Scientist: The target is a transcription factor CBF/NF-Y/archaeal histone domain-containing protein.

Its sequence is: MAANPSSVVETPKSSEEFLKENLELPIATVSRIIKNALPNNTQVAKDVKSLFSKAAGIFIIYLSTHANEICQERKKSTISAQDVLAAVKEIEMEDFLPSLEKYLEEFRNSNTKKRNKAKQPSPSPPGSSSKKQKTS

The starting minibinder is: SPMKMIIKAFAPLAINLAKENGLDAEETKREADELEKRAEETDDPQELLKIAEEIIKILLSVA

Here is the predicted structure of the unmutated complex.
């Protein structure tokens, strides 16, 4: 017991602080993403890479929080791809939906080539009428 | 440009976080809109990086 059981001390109070400490994505991953978004000859300072890493982490947490809220409204215990797509619309990033839906379909087609398409993972098609609509 | 798309994604994120945290979302929107407009007016990668840095700093200030 002089060794502090880390799970007991950090979980109850510092969950938010723990998440903030882990908001930063690995710099190598961030560098690769930035490089793909700019011409190959663009130099990027380490400080800027760190800012992008933190911003990406915040985005992931924010998107996941909204997807989880949608998941809970649908009385599910596991966040689905459709919950994430609905969250993207809810956070006003609708311009990204066509690309994300295309990626998801391609990903599922790759899984379908395993020859045994499991039961449809989502019985509700994209047509946002299955949930009680909030009036705007 | 992919960097312009990244800048456009950070703007609504900052605005929505300002709203959720009880901060001035209209001020945040005004700042973000100006940065997006500036990003549309340039193709210089270093200028785009400076704009991205600025909008990320706004995001961090409201997160």
């Amino acid at each position: 017991m002089a060794a502090n059981p880390s799970s007991v001390v950090e979980t109850p109070k510092s969950s938010e602080e723990f998440l903030k400490e882990n908001l930063e994505l690995p710099i190598a991953t961030v560098s690769r993403i930035i490089k793909n978004a700019l011409p190959n000859n663009t130099q990027v300072a380490k400080d800027v890479k760190s800012l992008f890493s933190k911003a990406a982490g915040i985005f992931i947490i924010y998107l996941s929080t909204h997807a989880n809220e949608i998941c809970q409204e649908r009385k599910k215990s596991t966040i689905s791809a459709q919950d994430v797509l609905a969250a993207v619309k809810e956070i006003e990033m609708e311009d990204f939906l066509p690309s994300l839906e295309k990626y998801l379909e391609e990903f599922r087609n790759s899984n379908t080539k395993k020859r045994n398409k499991a039961k449809q993972p989502s019985p509700s098609p994209p047509g946002s009428s299955s949930k009680k609509q909030k009036t705007s | 440009s992919p960097m312009k798309m990244i800048i456009k994604a950070f703007a609504p994120l900052a605005i929505n976080l300002a709203k959720e945290n009880g901060l001035d979302a209209e001020e945040t929107k005004r700042e973000a809109d100006e940065l997006e407009k500036r990003a549309e007016e340039t193709d210089d990668p270093q200028e785009l990086l400076k704009i991205a840095e600025e909008i990320i700093k706004i995001l961090l200030s409201v997160a």

Every structure and outcome here is a computed prediction, and none rests on a measurement.

What happens with F10→H, in the binder's first helix?

Colleague: Predicted affinity is far lower, and the candidate has no reliable placement on the target. Binder F10 rests against target F52 and A55, a nonpolar patch that probably suits phenylalanine much better than the more polar histidine. The starting sequence remains the working design.

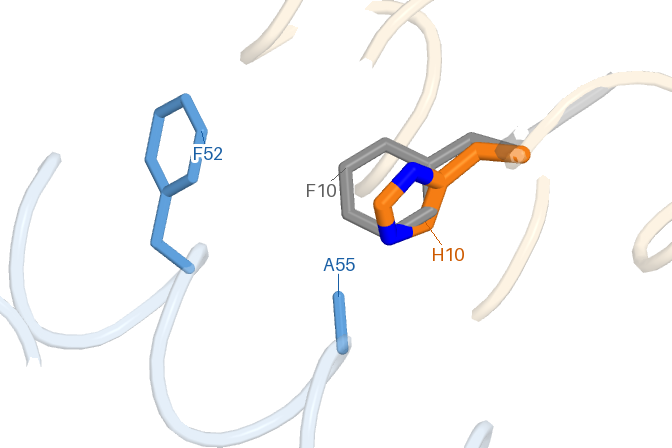
F10→H is overlaid on the earlier pose near target F52 and A55, with the old side chain gray, the new one orange and target residues blue. These views use one predicted model apiece and draw its polar contacts as dashes; the text counts only contacts that most of the models share.

Scientist: And A9→L, next door?

Colleague: That gives higher predicted affinity. Alanine reaches only target F96, whereas leucine also meets F59 and M93. In this background, fuller coverage of that hydrophobic cluster seems to outweigh binder F10 losing target F52 and binder P45 losing target T42. This becomes the working design.

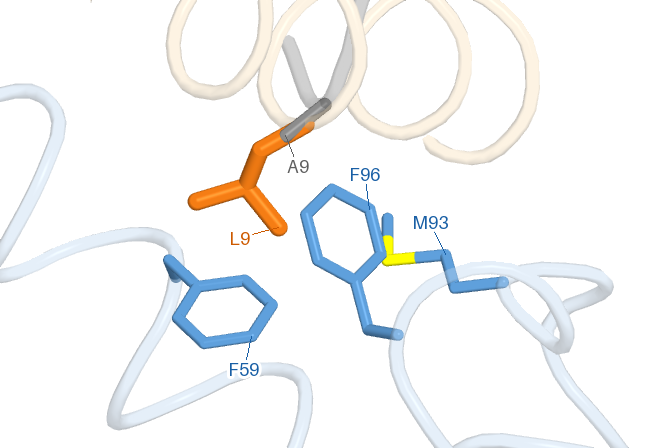
A9→L is shown with target F59, M93 and F96.

Scientist: What about P2→M in the first helix, with P45→V and Q46→L in the third?

Colleague: Predicted affinity drops sharply, and no convincing complex forms. Binder P2 touches target A37, binder P45 touches target P39, and binder Q46 grazes target T42 and Q43. Replacing the prolines might disturb the helix starts, but no single swap can be blamed.

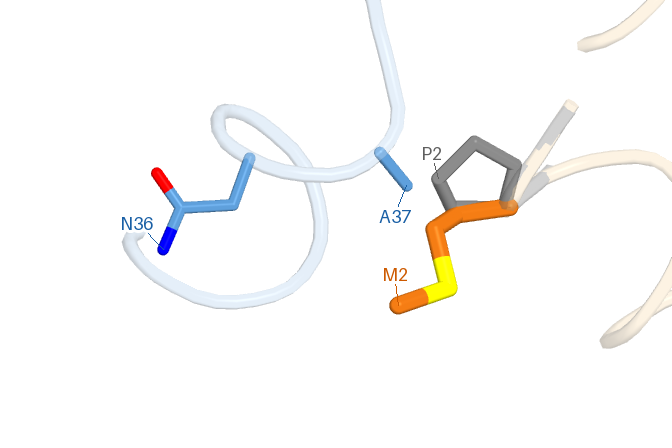
P2→M is overlaid on the earlier pose beside target N36 and A37.

Scientist: How does L60→E fare, late in the third helix?

Colleague: Predicted affinity is about the same, so L60 stays. Leucine only brushes target L51, K54 and I58, and glutamate still brushes L51 and K54. This looks like an edge position, exposed enough to tolerate a charge.

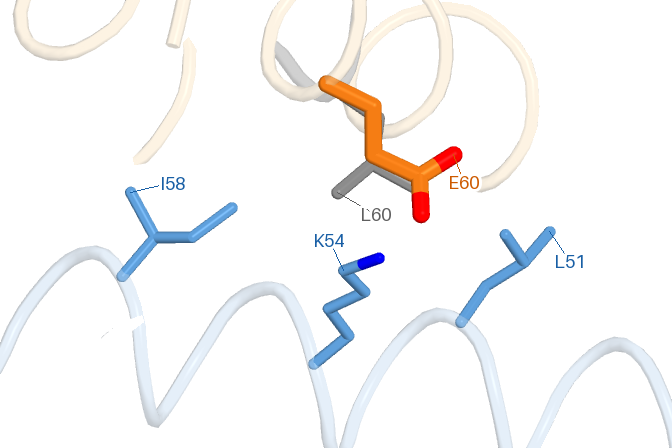
L60→E appears with target L51, K54 and I58.

Scientist: What does P12→E do in the first helix?

Colleague: It leaves predicted affinity much lower, with no dependable binding arrangement. The proline lies against target M93, near the target's acidic E92 and D95, which may repel an added negative charge.

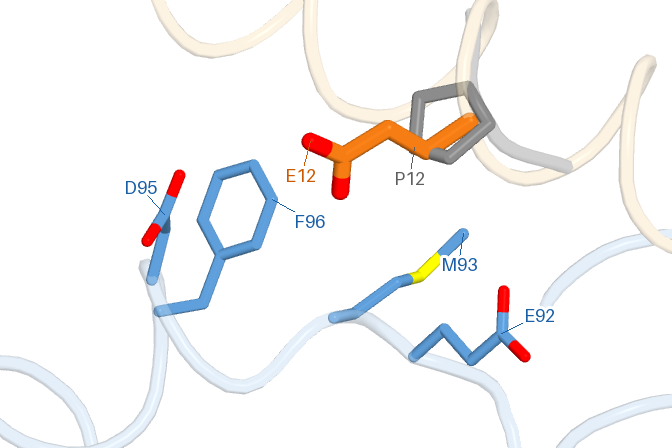
P12→E is drawn with target E92, M93, D95 and F96.

Scientist: And M3→F, near the start of that helix?

Colleague: Predicted affinity is lower. Phenylalanine keeps methionine's contacts with target A37, L38 and F52 and adds I34, while binder I6 gains target F52. The contacts don't explain the loss, though a flexible chain may fit here more comfortably than a rigid ring.

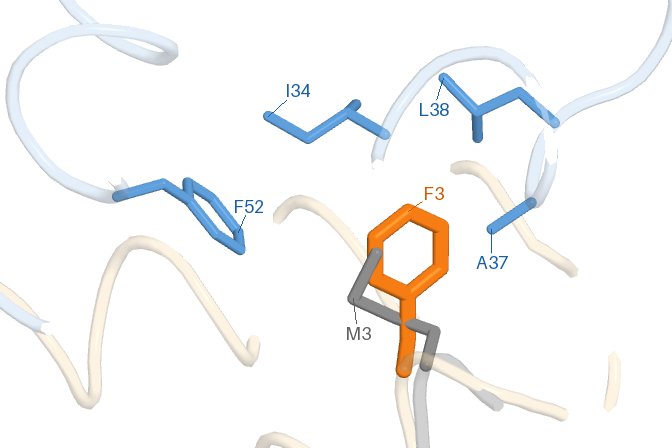
M3→F is shown among target I34, A37, L38 and F52.

Scientist: Suppose P2→M comes with A32→M in the second helix and K50→R in the third?

Colleague: The candidate's predicted affinity is far lower, and its position on the target is uncertain. Binder P2 touches target A37, but binder A32 and K50 have no steady contact. An effect on the binder's own fold is possible, though the cause is unresolved.

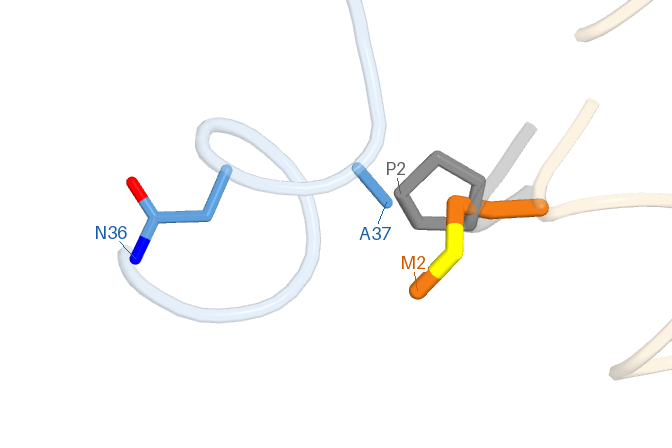
P2→M is superimposed on the earlier pose near target N36 and A37.

Scientist: What comes of K8→N and L9→F in the first helix, plus P45→M?

Colleague: A large fall in predicted affinity, without a trustworthy pose. Binder K8 skims target D95 and F96, binder L9 sits against target F59, M93 and F96, and binder P45 meets target P39. Losing a positive charge near an aspartate or crowding the cluster could each contribute.

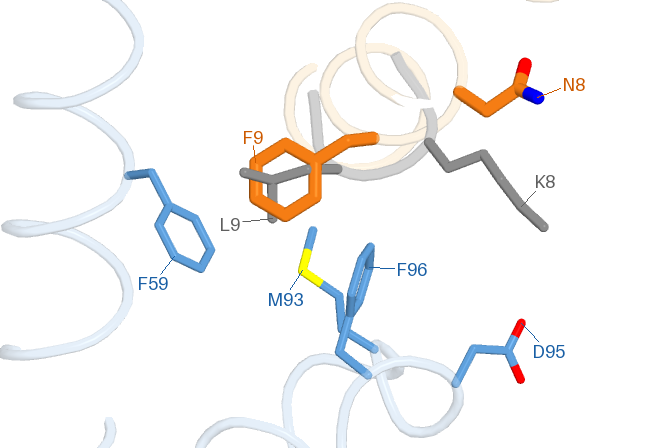
L9→F and K8→N appear with target F59, M93, D95 and F96.

Scientist: How about L60→F alone?

Colleague: Predicted affinity is much lower. Where leucine makes glancing contact, the ring presses on target L51, K54, A55 and I58. Since glutamate is tolerated, the trouble may be rigid bulk disturbing how the helices meet. More contact need not mean a better fit.

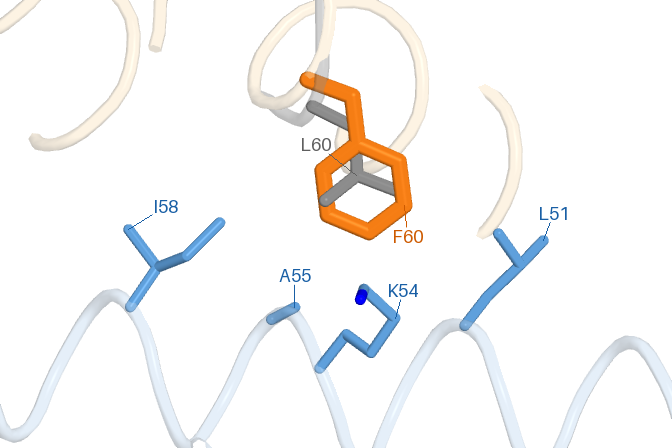
L60→F is drawn beside target L51, K54, A55 and I58.

Scientist: And P12→Q and K19→R in the first helix, with E36→N in the second?

Colleague: Predicted affinity is far higher, and all three join L9 in the working design. Glutamine keeps proline's contact with target M93 and adds packing and a hydrogen bond to target E92. Arginine forms a salt bridge with that same E92, where lysine has no steady partner. Binder position 36 has no steady contact either way.

Elsewhere, binder F10, L13 and P45 pick up target F52, I58 and T42 respectively, while binder L49 and K57 lose target F52 and L51. Complementing the acidic target loop is a plausible explanation, consistent with the P12→E result, but no swap is isolated.

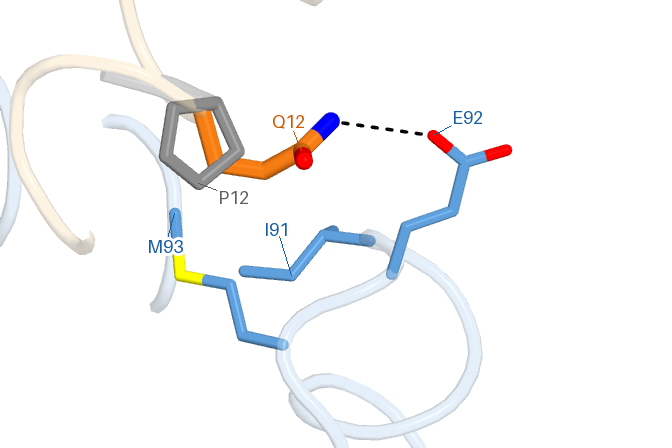
P12→Q is shown with target I91, E92 and M93.

Scientist: From there, what about P2→M and E20→D in the first helix, with T28→V in the second?

Colleague: There is little change in predicted affinity, and the working design stands. Methionine touches target A37 as proline does, so P2→M alone may not explain the earlier losses. The shorter aspartate keeps the hydrogen bond to target Y62 but gives up packing against it. Binder position 28 has no steady contact before or after.

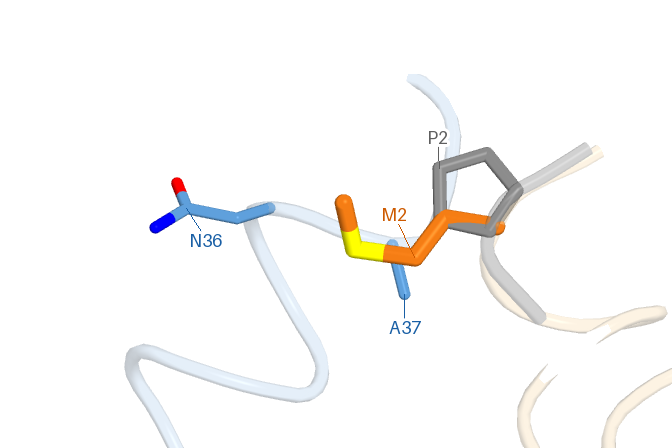
P2→M appears beside target N36 and A37.

Scientist: What if M3→V and L13→N, in the first helix, accompany L60→F?

Colleague: Predicted affinity falls steeply, and no credible pose emerges. Binder M3 nestles against target I34, A37, L38 and F52, and binder L13 against target I58, F59 and Y62. A shorter valine and a polar asparagine probably cover those surfaces poorly, although L60→F is already harmful alone in an earlier background.

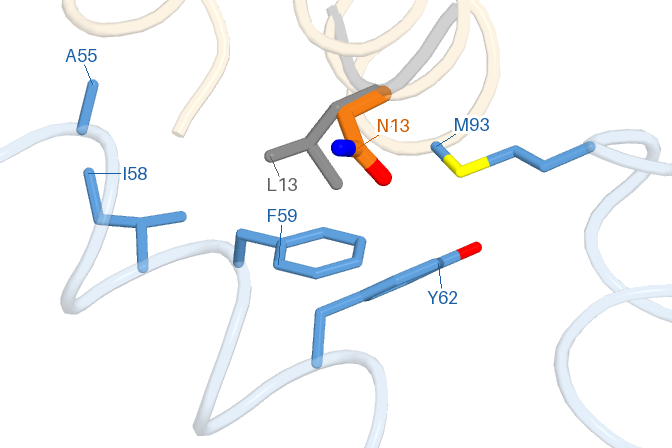
L13→N is overlaid on the earlier pose with target A55, I58, F59, Y62 and M93.

Scientist: And I6→F, also in the first helix?

Colleague: Predicted affinity is essentially unchanged, so the swap is not kept. Isoleucine lightly touches target I33, A37 and F52, and phenylalanine settles against them more fully. Binder L48 loses target L38, which may offset any gain.

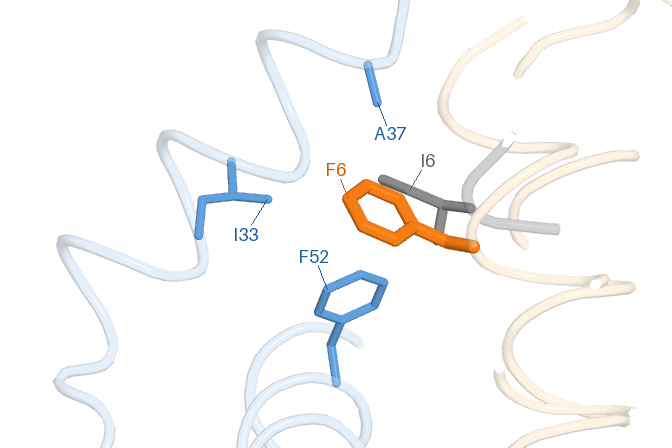
I6→F is drawn with target I33, A37 and F52.

Scientist: How do I6→Y and L9→F fare with L49→H in the third helix?

Colleague: Together they give much lower predicted affinity. Tyrosine leans on target I33 and A37, and phenylalanine keeps the partners of binder L9. Histidine holds target V44 but trades L38 for V48. Binder Q46 loses its hydrogen bond to the backbone of target Q43, and binder L13 and L48 lose target I58 and L38. A polar ring in a greasy spot, or crowding by the added aromatics, could be responsible.

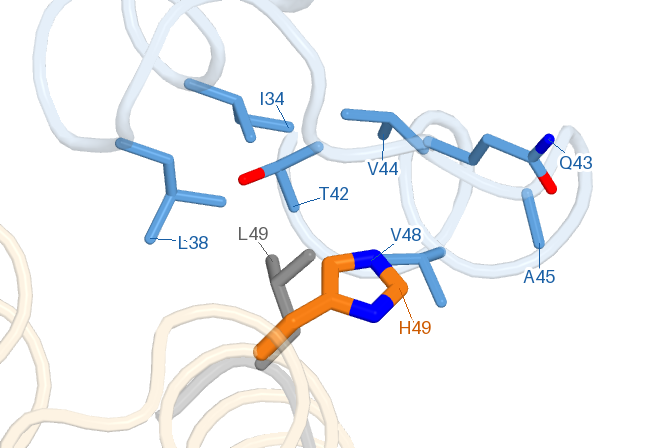
L49→H is shown among target residues including L38, Q43, V44 and V48.

Scientist: What about P2→M and L9→A, with L23→Y in a binder loop?

Colleague: Predicted affinity stays roughly level, and none is carried forward. Methionine keeps target A37, and binder position 23 has no steady contact either way. Alanine retains target F96 but loses F59 and M93. Leucine's earlier advantage may matter less now that target E92 is engaged, or the other swaps may compensate.

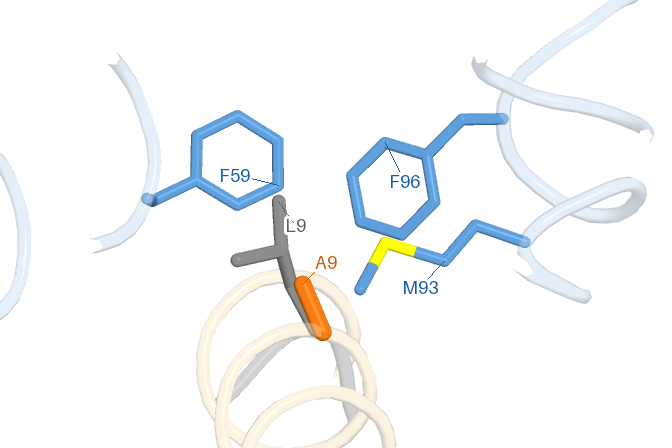
L9→A appears with target F59, M93 and F96.

Scientist: And I6→L, with L48→M and L49→V in the third helix?

Colleague: Predicted affinity hardly moves, so the working design stays. Binder L6 just grazes target A37, and methionine loses the contact binder L48 makes with target L38. Valine preserves the packing on target L38 and V44, suggesting that a smaller nonpolar side chain can serve there.

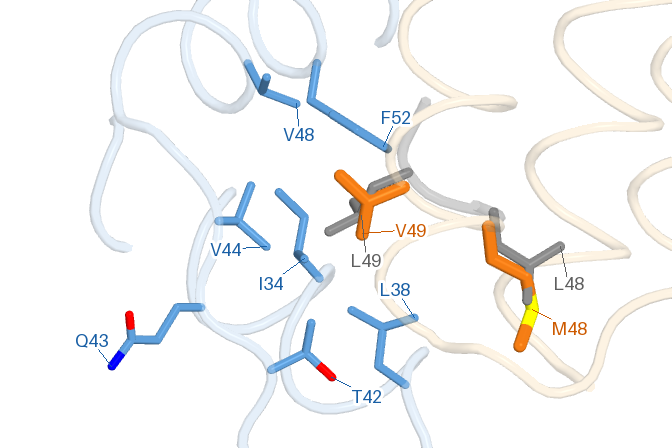
L49→V and L48→M are drawn with target residues including L38, V44, V48 and F52.

Scientist: What happens with M5→S and L13→W in the first helix, plus L60→M?

Colleague: Predicted affinity is far lower. Serine gives up most of methionine's contact with target F96. Tryptophan adds target A55 and M93 to leucine's partners, and binder M60 presses on target K54, A55 and I58. Binder E20 gains a hydrogen bond to target H66, but binder Q12, L48 and L59 lose target M93, L38 and A55 respectively. The large ring may displace its neighbours, though the swaps cannot be separated.

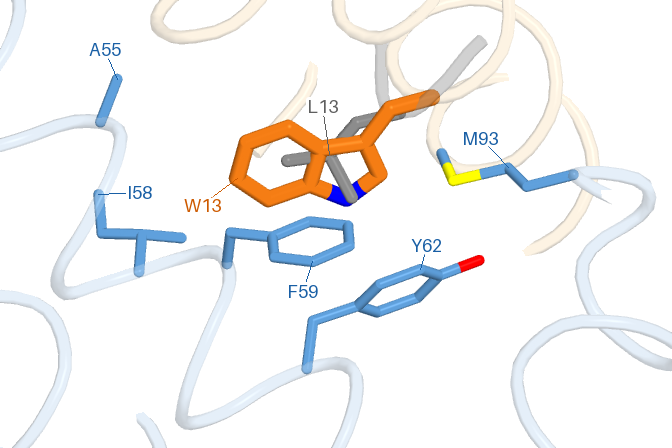
L13→W is shown with target A55, I58, F59, Y62 and M93.

Scientist: Which design is best overall?

Colleague: The one carrying A9→L, P12→Q, K19→R and E36→N. Its predicted affinity is far higher than the starting design's, and its interface is modelled with confidence.

Its sequence is: SPMKMIIKLFAQLAINLARENGLDAEETKREADELNKRAEETDDPQELLKIAEEIIKILLSVA

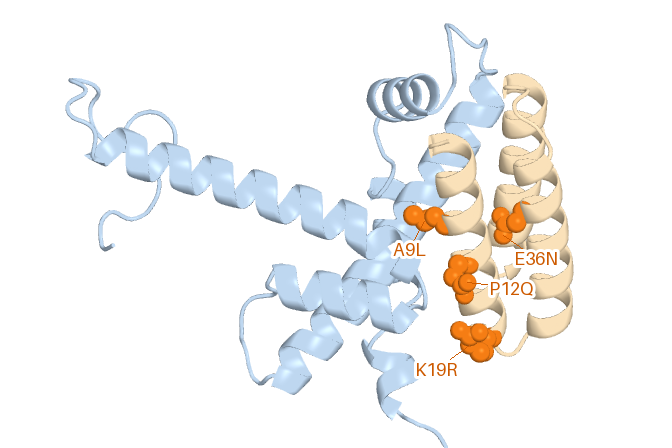
The whole final complex shows the target in pale blue and the binder in pale orange, with side chains that differ from the start as orange spheres.

Scientist: So what does this target want from a binder?

Colleague: The predictions favor a nonpolar face spanning the binder's first and third helices. In the first, flexible M3 meets target I34, A37, L38 and F52 and makes a backbone hydrogen bond to A37. Aromatic binder F10 covers target F52 and A55. Leucines at binder positions 9 and 13, together with M5, cover target I58, F59, Y62, M93 and F96, although alanine can suffice at 9 in some combinations. In the third helix, leucine or valine at 49 suits target L38 and V44, while binder A52, I56 and L59, never varied, extend the packing.

Polar partners border that face. The favored combination puts neutral glutamine at binder position 12 and positive arginine at 19 against target E92, with binder N16 and E20 hydrogen bonding to target Y62.

The predictions argue against glutamate at binder position 12, histidine at 10, and phenylalanine at 3 or 60. Less certainly, because they appear only in combinations, they disfavor phenylalanine at 9, asparagine or tryptophan at 13, and histidine at 49. Overall, they favor matching the target's shape and charge over adding bulk.